Designing an antibody Fv against a carp immunoglobulin V-set domain

The binder covers a patch of strands and adjoining loops on a V-set domain-containing protein from the common carp, Cyprinus carpio carpio. This surface mixes acidic and basic side chains with leucines and alanines. All structures and outcomes here are computed, so statements about binding are predictions and not measurements.

Target sequence: MEGESVTLNTDVTEIHKHDDILWKYGAEKSLIAKINQETGNSSTYDVPDGRFRDRLKLDDQTGSLTITNITTQHAGLYEVKIAAAKLSSKTFILSVFQRGQCLE

Starting Fv: VH: EVQLQQSGAELVRPGALVKLSCKASGFTITDYDMHWVKQRPEQGLEWIGRIYAGSGSIIYDPKFQGKASITADTSSNTAYLQLSSLTSEDTAVYYCARPLRKTDVGAMGYWGQGTSVTVSS VL: DIQMTQSPASLSVSVGETVTITCRASENINDYLAWYQQKQGKSPQLLVYAGDFLADGVPSRFSGSGSGTQYSLKINSLQSEDFGNYYCQHAKVGEPFTFGGGTKLEIK

Predicted starting complex, target first:
Amino acid sequence: MEGESVTLNTDVTEIHKHDDILWKYGAEKSLIAKINQETGNSSTYDVPDGRFRDRLKLDDQTGSLTITNITTQHAGLYEVKIAAAKLSSKTFILSVFQRGQCLE
Amino acid sequence: EVQLQQSGAELVRPGALVKLSCKASGFTITDYDMHWVKQRPEQGLEWIGRIYAGSGSIIYDPKFQGKASITADTSSNTAYLQLSSLTSEDTAVYYCARPLRKTDVGAMGYWGQGTSVTVSS
Amino acid sequence: DIQMTQSPASLSVSVGETVTITCRASENINDYLAWYQQKQGKSPQLLVYAGDFLADGVPSRFSGSGSGTQYSLKINSLQSEDFGNYYCQHAKVGEPFTFGGGTKLEIK
């Protein structure tokens, strides 16, 4: 639903300090979030049109990504890539619906 | 701070044998693969092989089987590359390298400064 | 052994341009791919690991992409310090590692 928050879960209960995580968005696979285990830093990024500005939260324990105040512009393909003992990835398709308006 | 300090330049004759060292600091060599890479003058990089001193496992590129011998001394925290039956083709800079992390993503995050080996008559 | 075909072998470009260097593996390497920069007289330095993870301290104008057998390194808005040699390397488990032939990036 538009205006809500959504969390894309990695299904990881705890990220080890040697694990790296990337979140990519769209067909261009734009980087929107990462965790760098060497420095312990996490970062979020916007895309050129500014749609993610101040809307992304990254959980440092699980690597899960929360998108706040979603709009139809946030719909699309999300991918998380985890570099741990093995490389793994998970893909999400986010559908965003406008509030139902029944105009009669 | 992770550092790999390599031994000094070598000038050797054809047919000789040379043993290069790579002393590690900031980590214990039993925890990581230690890799060796060759670079001939004005040419690209060639992977020679690696040792995991924790298990004693060694892997060589087939091109270096019989040419290279990789060893490690855990008490001195040092990896070694021995090159035998030297020819002009062995004239190169030799690097030791350590992976970025303990798990095998295989990317070399840390490199020694290189050891120049010159084989001349 | 997995063969790594890197192209172009050399590139002459101006500061501010965007370049792409490609690397093709002879078989699927499952994103186990790294990119290195080597300046003359220096050791190689890691830029990208696991296909698209940027190493610490590497400027955001660098990015990796690709999957399977086809991988690319992109450099946006080239700076004078970016000129040098670039190498890809596969790190597929159970295989000897191999490097691409290299790309020399020169100022035009």
């Amino acid at each position: 639903m538009e205006g809500e928050s959504v969390t894309l879960n990695t299904d990881v209960t705890e990220i080890h300090k040697h694990d790296d995580i990337l979140w990519k968005y769209g067909a261009e696979k734009s980087l929107i979030a990462k965790i760098n285990q060497e420095t312990g830093n996490s970062s979020t990024y916007d895309v050129p049109d500014g749609r993610f500005r101040d809307r992304l939260k990254l959980d440092d324990q699980t690597g899960s990504l929360t998108i706040t105040n979603i709009t139809t512009q946030h719909a699309g393909l999300y991918e998380v890539k985890i570099a741990a003992a093995k490389l793994s990835s998970k893909t999400f398709i986010l559908s965003v619906f406008q509030r139902g308006q029944c105009l009669e | 701070e992770v550092q790999l300090q390599q031994s000094g330049a070598e000038l050797v004759r054809p047919g000789a044998l040379v043993k290069l060292s790579c002393k590690a600091s900031g980590f214990t060599i039993t925890d990581y693969d230690m890799h060796w890479v060759k670079q001939r003058p004005e040419q690209g990089l060639e992977w020679i092989g690696r040792i995991y001193a924790g298990s004693g496992s060694i892997i060589y590129d087939p091109k270096f089987q019989g040419k290279a011998s990789i060893t490690a001394d855990t008490s001195s925290n040092t990896a070694y590359l021995q090159l035998s039956s030297l020819t002009s083709e062995d004239t190169a800079v030799y690097y030791c390298a350590r992976p970025l992390r303990k798990t095998d993503v295989g990317a070399m995050g840390y490199w020694g400064q290189g050891t120049s080996v010159t084989v001349s008559s | 052994d997995i063969q790594m075909t890197q192209s172009p072998a050399s590139l002459s470009v101006s500061v501010g341009e965007t370049v792409t260097i490609t690397c093709r593996a002879s078989e699927n390497i499952n994103d186990y791919l790294a990119w290195y920069q080597q300046k003359q007289g220096k050791s190689p330095q890691l830029l990208v690991y696991a296909g698209d993870f940027l190493a610490d301290g590497v400027p955001s104008r660098f990015s990796g992409s690709g999957s399977g057998t086809q991988y690319s390194l992109k450099i946006n808005s080239l700076q004078s310090e970016d000129f040098g040699n670039y190498y890809c390397q596969h790190a597929k488990v159970g295989e000897p590692f191999t490097f691409g032939g290299g790309t020399k990036l020169e100022i035009k």

HC and LC denote the binder's heavy and light chains, each numbered sequentially, without an antibody numbering scheme. In the starting model, CDR-H3 reaches target His18, Asp20 and Ala83 to Ala85. CDR-L1 and CDR-L2 lie across the strands bearing target Leu22, Lys24, Lys81 and Leu87. Each step changes the running best and is compared with it.

The first step, HC D104T in CDR-H3, leaves predicted affinity about level. Asp104 has no lasting target contact, whereas threonine hydrogen-bonds to the backbone of target Ala84 and Ala85 and rests against Ala85. Nearby, HC Arg101 gains a salt bridge to target Glu38 but loses its hydrogen bond to the His18 backbone. These shifts bring no net advantage, and the starting design remains the running best.

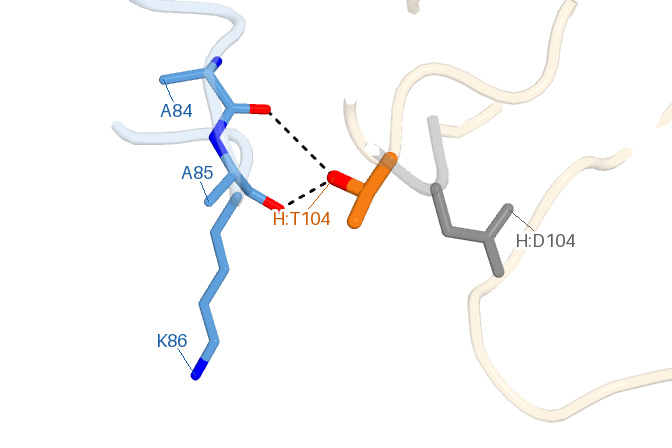
HC D104T beside target Ala84, Ala85 and Lys86, with the old side chain in gray, the new one in orange and target residues in blue. The close-ups each come from a single predicted structure, whose polar contacts are dashed; the text counts only contacts that most of the models share.

Next, HC L100V together with LC D31I ranks lower. HC Leu100, in CDR-H3, only grazes target Glu38, while LC Asp31, in CDR-L1, lies against target Lys81 and forms a salt bridge with it. The variant cannot be placed reliably on the target. Replacing a charge partner with a hydrocarbon side chain is a plausible cause, though the shorter side chain at HC 100 may also matter. Neither change is kept.

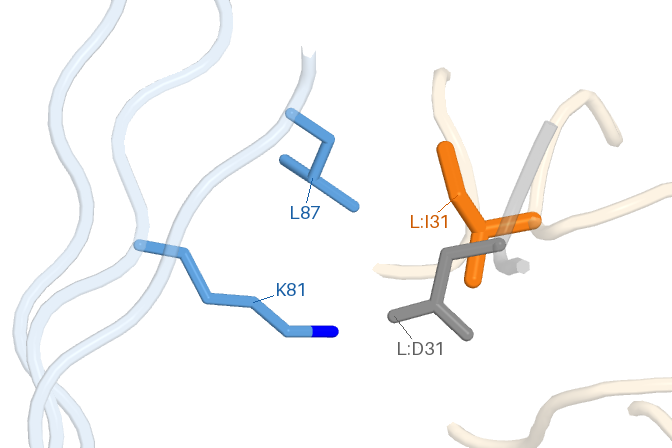
LC D31I with target Lys81 and Leu87.

Pairing HC D104T with LC N30D is predicted to boost binding. HC Thr104 hydrogen-bonds to the backbone of target Ala85, where aspartate had no stable contact, while HC Thr103 loses its bond to the Ala84 backbone. LC residue 30, in CDR-L1, just brushes target Leu87 before and after. Since D104T alone is neutral, the gain seems to need N30D, alone or in combination. Extra negative charge may suit this lysine-bearing face, but no new salt bridge appears. Both changes enter the running best.

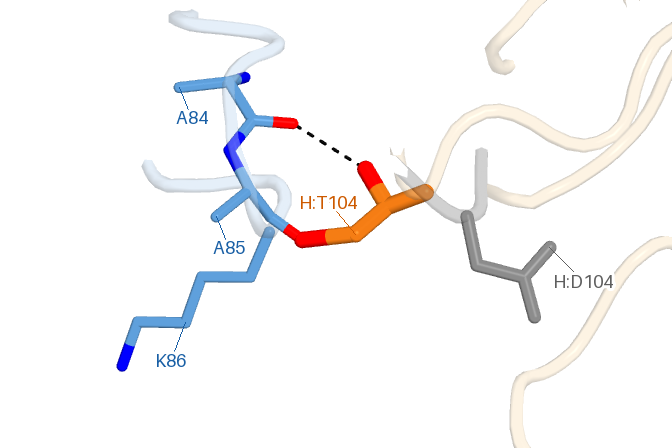
HC D104T next to target Ala84, Ala85 and Lys86.

With HC K102P, predicted affinity rises sharply. The lysine in this CDR-H3 position makes no consistent contact, but proline sits against target His18, and HC Thr103 recovers its hydrogen bond to the Ala84 backbone. Proline offers a compact nonpolar surface to the histidine ring and restricts its own backbone, so it may also hold the loop in a useful shape. The change is carried forward.

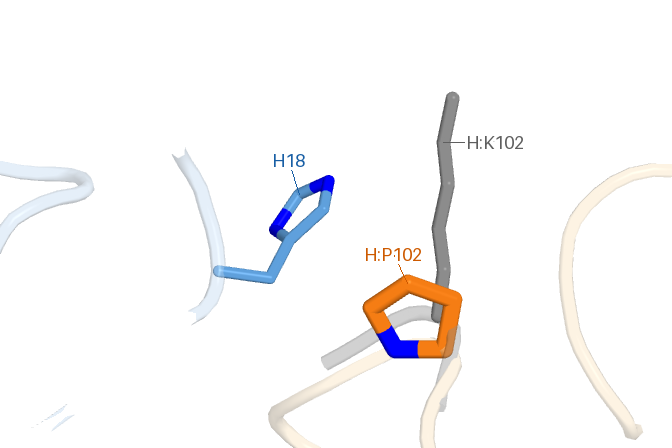
HC K102P and target His18.

HC T28S makes no appreciable difference to the ranking. Neither threonine nor serine at this CDR-H1 position keeps contact with the target, which fits the small effect of removing a methyl group. The running best retains threonine.

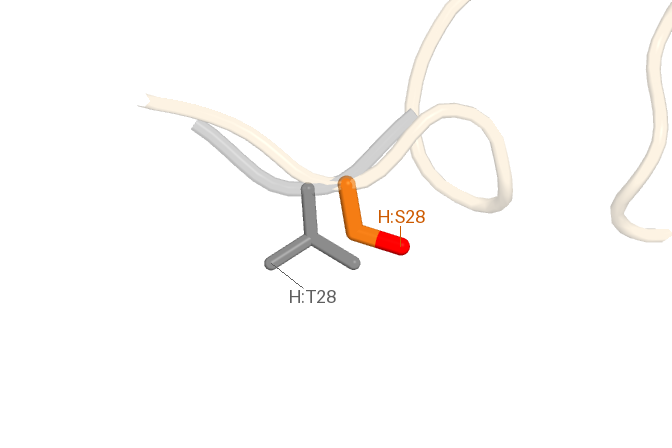
HC T28S, with no target residue near enough to be drawn.

The combination of HC P102L and LC D31Q is computed to be unfavorable. Leucine still lies against target His18, but HC Thr103 now touches His18 too and loses both its Ala84 backbone bond and its packing with Ala85. LC Gln31 stays against target Lys81, with a neutral hydrogen bond replacing the salt bridge. A rearranged CDR-H3, the lost charge pair or both could be responsible, and the pair is dropped.

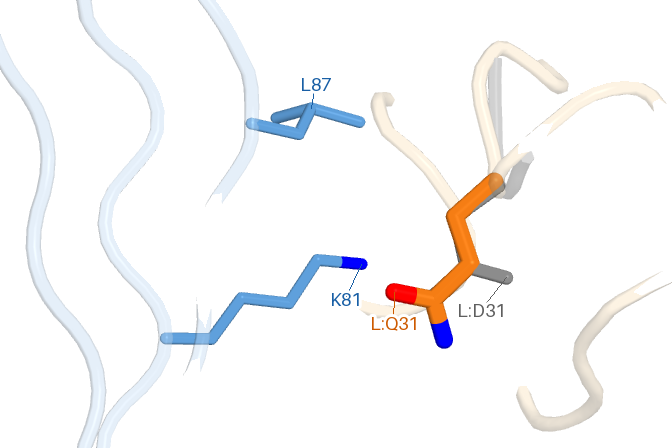
LC D31Q with target Lys81 and Leu87.

HC R101N ranks far lower. In the running best, this CDR-H3 arginine forms salt bridges with target Asp20 and Glu38, hydrogen-bonds to Asn36 and the His18 backbone, and lies against His18. Asparagine keeps only the packing with His18, and HC Thr103 also loses its contacts with target Ala84. A short, neutral side chain apparently cannot replace one with the reach and charge to serve two carboxylates. Arginine stays.

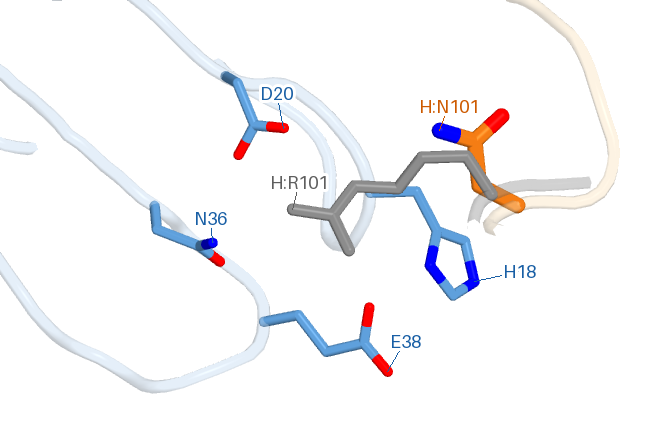
HC R101N among target His18, Asp20, Asn36 and Glu38.

Making HC P102Q and HC T104D together is predicted to diminish binding greatly. Glutamine gives up the contact that proline has with target His18. Asp104 still bonds to the target Ala85 backbone, now through its own main chain. The effects spread: HC Arg101 loses target Asn36 and Glu38, and LC Tyr49 no longer presses against Asp20, although LC Phe53 gains contact with Ile82. This suggests that CDR-H3 sits differently, but the two changes cannot be separated. Both are discarded.

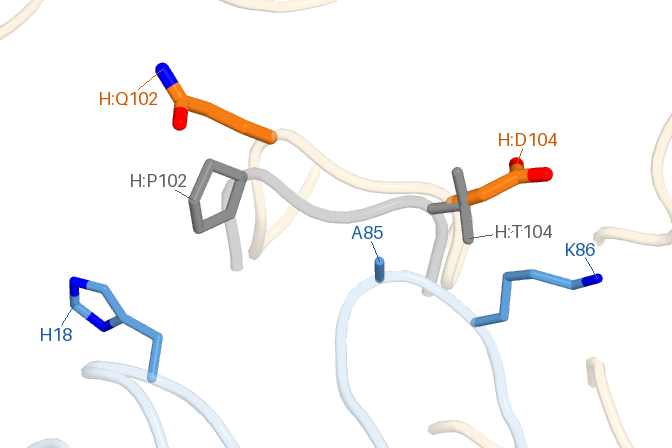
HC T104D and HC P102Q with target His18, Ala85 and Lys86.

Predicted affinity rises with LC P96I. This CDR-L3 position has no persistent target contact as either residue. Elsewhere, HC Arg101 gains packing against target Glu38 and HC Thr104 adds a main-chain hydrogen bond with Ala85, while HC Thr103 loses its Ala84 backbone bond. CDR-L3 usually adjoins CDR-H3, so isoleucine may act indirectly by adjusting that loop's support. It joins the running best.

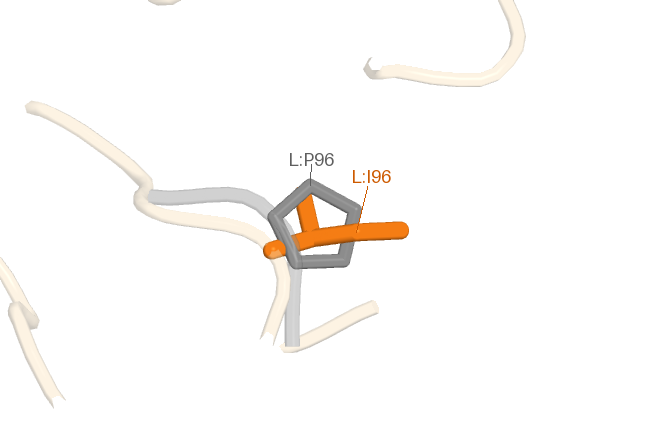
LC P96I, with no target residue within drawing range.

LC F53W is computed to be strongly unfavorable. Phe53, in CDR-L2, nestles among target Asp20, Ile21, Leu22, Lys81 and Ala83. With tryptophan, the model finds no dependable binding arrangement. The larger double ring probably overfills a site that suits a phenyl ring, and phenylalanine is retained.

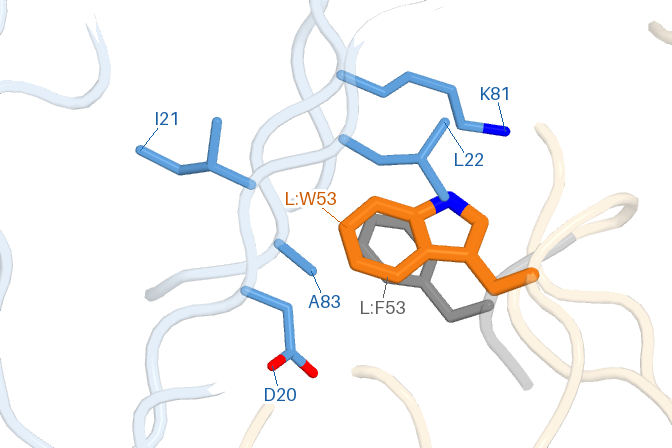
LC F53W amid target Asp20, Ile21, Leu22, Lys81 and Ala83.

A step combining HC T28S, LC A55V and LC V93A ranks higher. None of these positions, in CDR-H1, CDR-L2 and CDR-L3 respectively, holds a target contact before or after. However, LC Asp56 gains hydrogen bonds to target Thr39 and Asn41 and settles against Asn36, while HC Arg101 loses its packing with Glu38. Valine at LC 55 might reposition its neighbor Asp56. The earlier neutral result for T28S points toward the LC changes, but neither is tested alone. All three are carried forward.

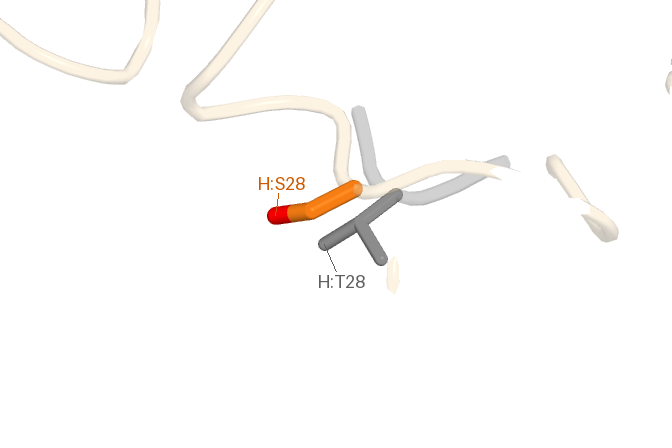
HC T28S, which has no target residue close enough to show.

After HC P102D, predicted affinity falls steeply. Proline lies against target His18, whereas aspartate hardly reaches it. The change removes the nonpolar ring and its backbone restraint, and adds negative charge to a loop facing target Asp20 and Glu38. Any of these could contribute, and proline stays.

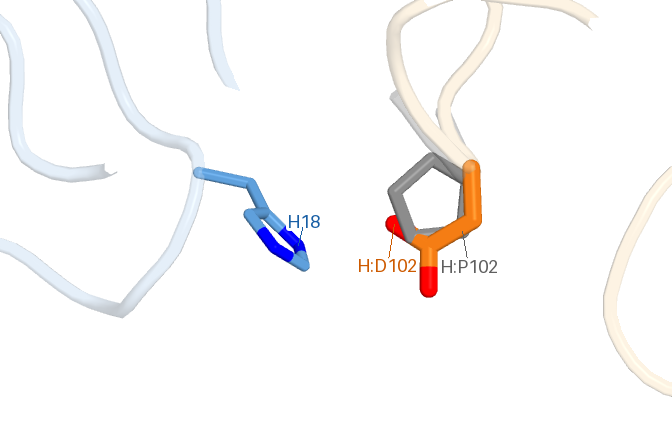
HC P102D beside target His18.

The triple change HC R101S, HC T104V and LC Y32N ranks much lower, and yields no trustworthy model of the complex. Serine cannot supply the salt bridges of HC Arg101 to target Asp20 and Glu38. Valine lacks the hydroxyl of HC Thr104, which bonds to the target Ala85 backbone. Asparagine removes the ring of LC Tyr32, a CDR-L1 residue that covers target Leu87 and hydrogen-bonds to its backbone. Given R101N, losing the arginine may be enough, but the individual costs are unknown. None is kept.

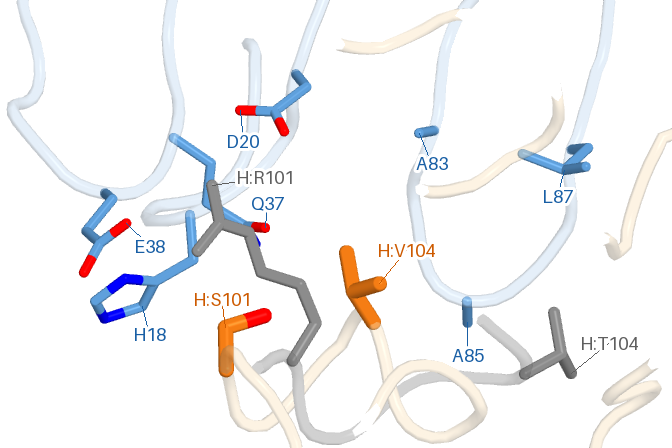
HC R101S and HC T104V with nearby target residues, including His18, Asp20, Glu38 and Ala85.

Together, HC T103H, LC Y49R and LC A50W are predicted to diminish binding severely. Beforehand, HC Thr103 rests on target Ala84 and Ala85, and the framework residue LC Tyr49 lies against target Asp20 and hydrogen-bonds to it. LC Ala50, in CDR-L2, touches target Leu87 and bonds through its backbone to Lys81. No reliable placement emerges for the variant. Crowding is a reasonable guess, since two small residues become bulky rings, but no single change can be blamed. The running best is unchanged.

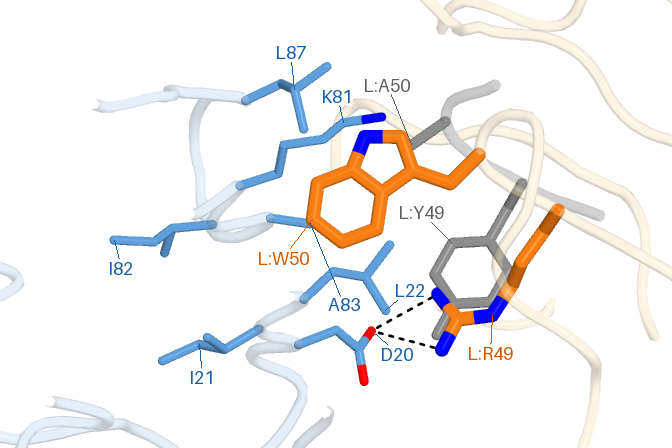
LC A50W and LC Y49R with surrounding target residues, including Asp20, Leu22, Lys81 and Leu87.

HC Y32G with LC D56E is computed to be unfavorable. Glycine removes a CDR-H1 ring that skims target His18. LC Glu56 keeps the hydrogen bonds to target Asn36 and Asn41 and the packing with Asn36 and Thr39, but loses the hydrogen bond to Thr39. HC Arg101 regains packing against target Glu38. The longer acid may fit this polar cluster less well, or glycine may loosen CDR-H1. The pair is not adopted.

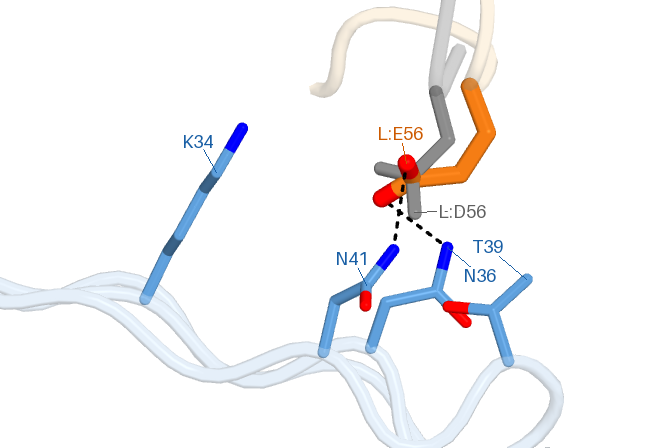
LC D56E with target Lys34, Asn36, Thr39 and Asn41.

The best design overall carries HC T28S, K102P and D104T, plus LC N30D, A55V, V93A and P96I. It ranks far higher than the start, and its interface is modelled with confidence.

Final Fv: VH: EVQLQQSGAELVRPGALVKLSCKASGFSITDYDMHWVKQRPEQGLEWIGRIYAGSGSIIYDPKFQGKASITADTSSNTAYLQLSSLTSEDTAVYYCARPLRPTTVGAMGYWGQGTSVTVSS VL: DIQMTQSPASLSVSVGETVTITCRASENIDDYLAWYQQKQGKSPQLLVYAGDFLVDGVPSRFSGSGSGTQYSLKINSLQSEDFGNYYCQHAKAGEIFTFGGGTKLEIK

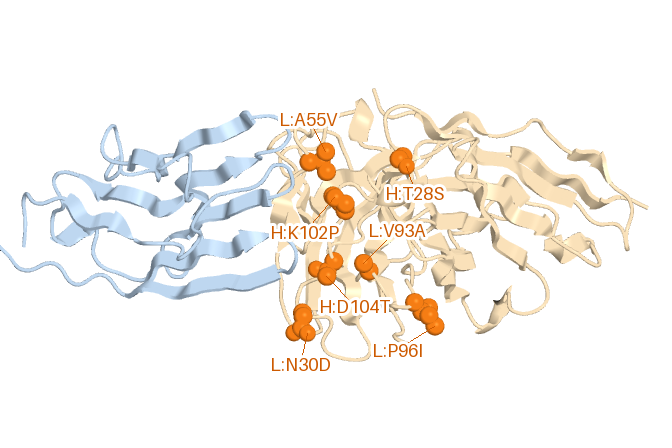
The whole final complex, with the target in pale blue, the binder in pale orange and side chains that differ from the start as orange spheres.

Against this target, the predictions favor a long, positive side chain at HC 101, where arginine spans target Asp20 and Glu38, followed by proline at HC 102 against His18. In the best model, threonines at HC 103 and 104 meet the target's Ala84 and Ala85 loop, and HC Val105 joins LC Tyr32 and Ala50 around target Leu87. On the strands, the predictions favor phenylalanine at LC 53, with LC Asp31 pairing with target Lys81, LC Asp52 with Lys24 and Lys81, and LC Tyr49 bonding to Asp20. LC Asp56 serves target Asn36, Thr39 and Asn41.

The clearest things to avoid are a short, neutral residue at HC 101, aspartate at HC 102 and tryptophan at LC 53. Removing the charge at LC 31, lengthening LC 56 and enlarging HC 103 or LC 50 also look risky, though these are tested only alongside other changes. Positions without target contact deserve attention too, since isoleucine at LC 96 improves predicted binding from outside the interface.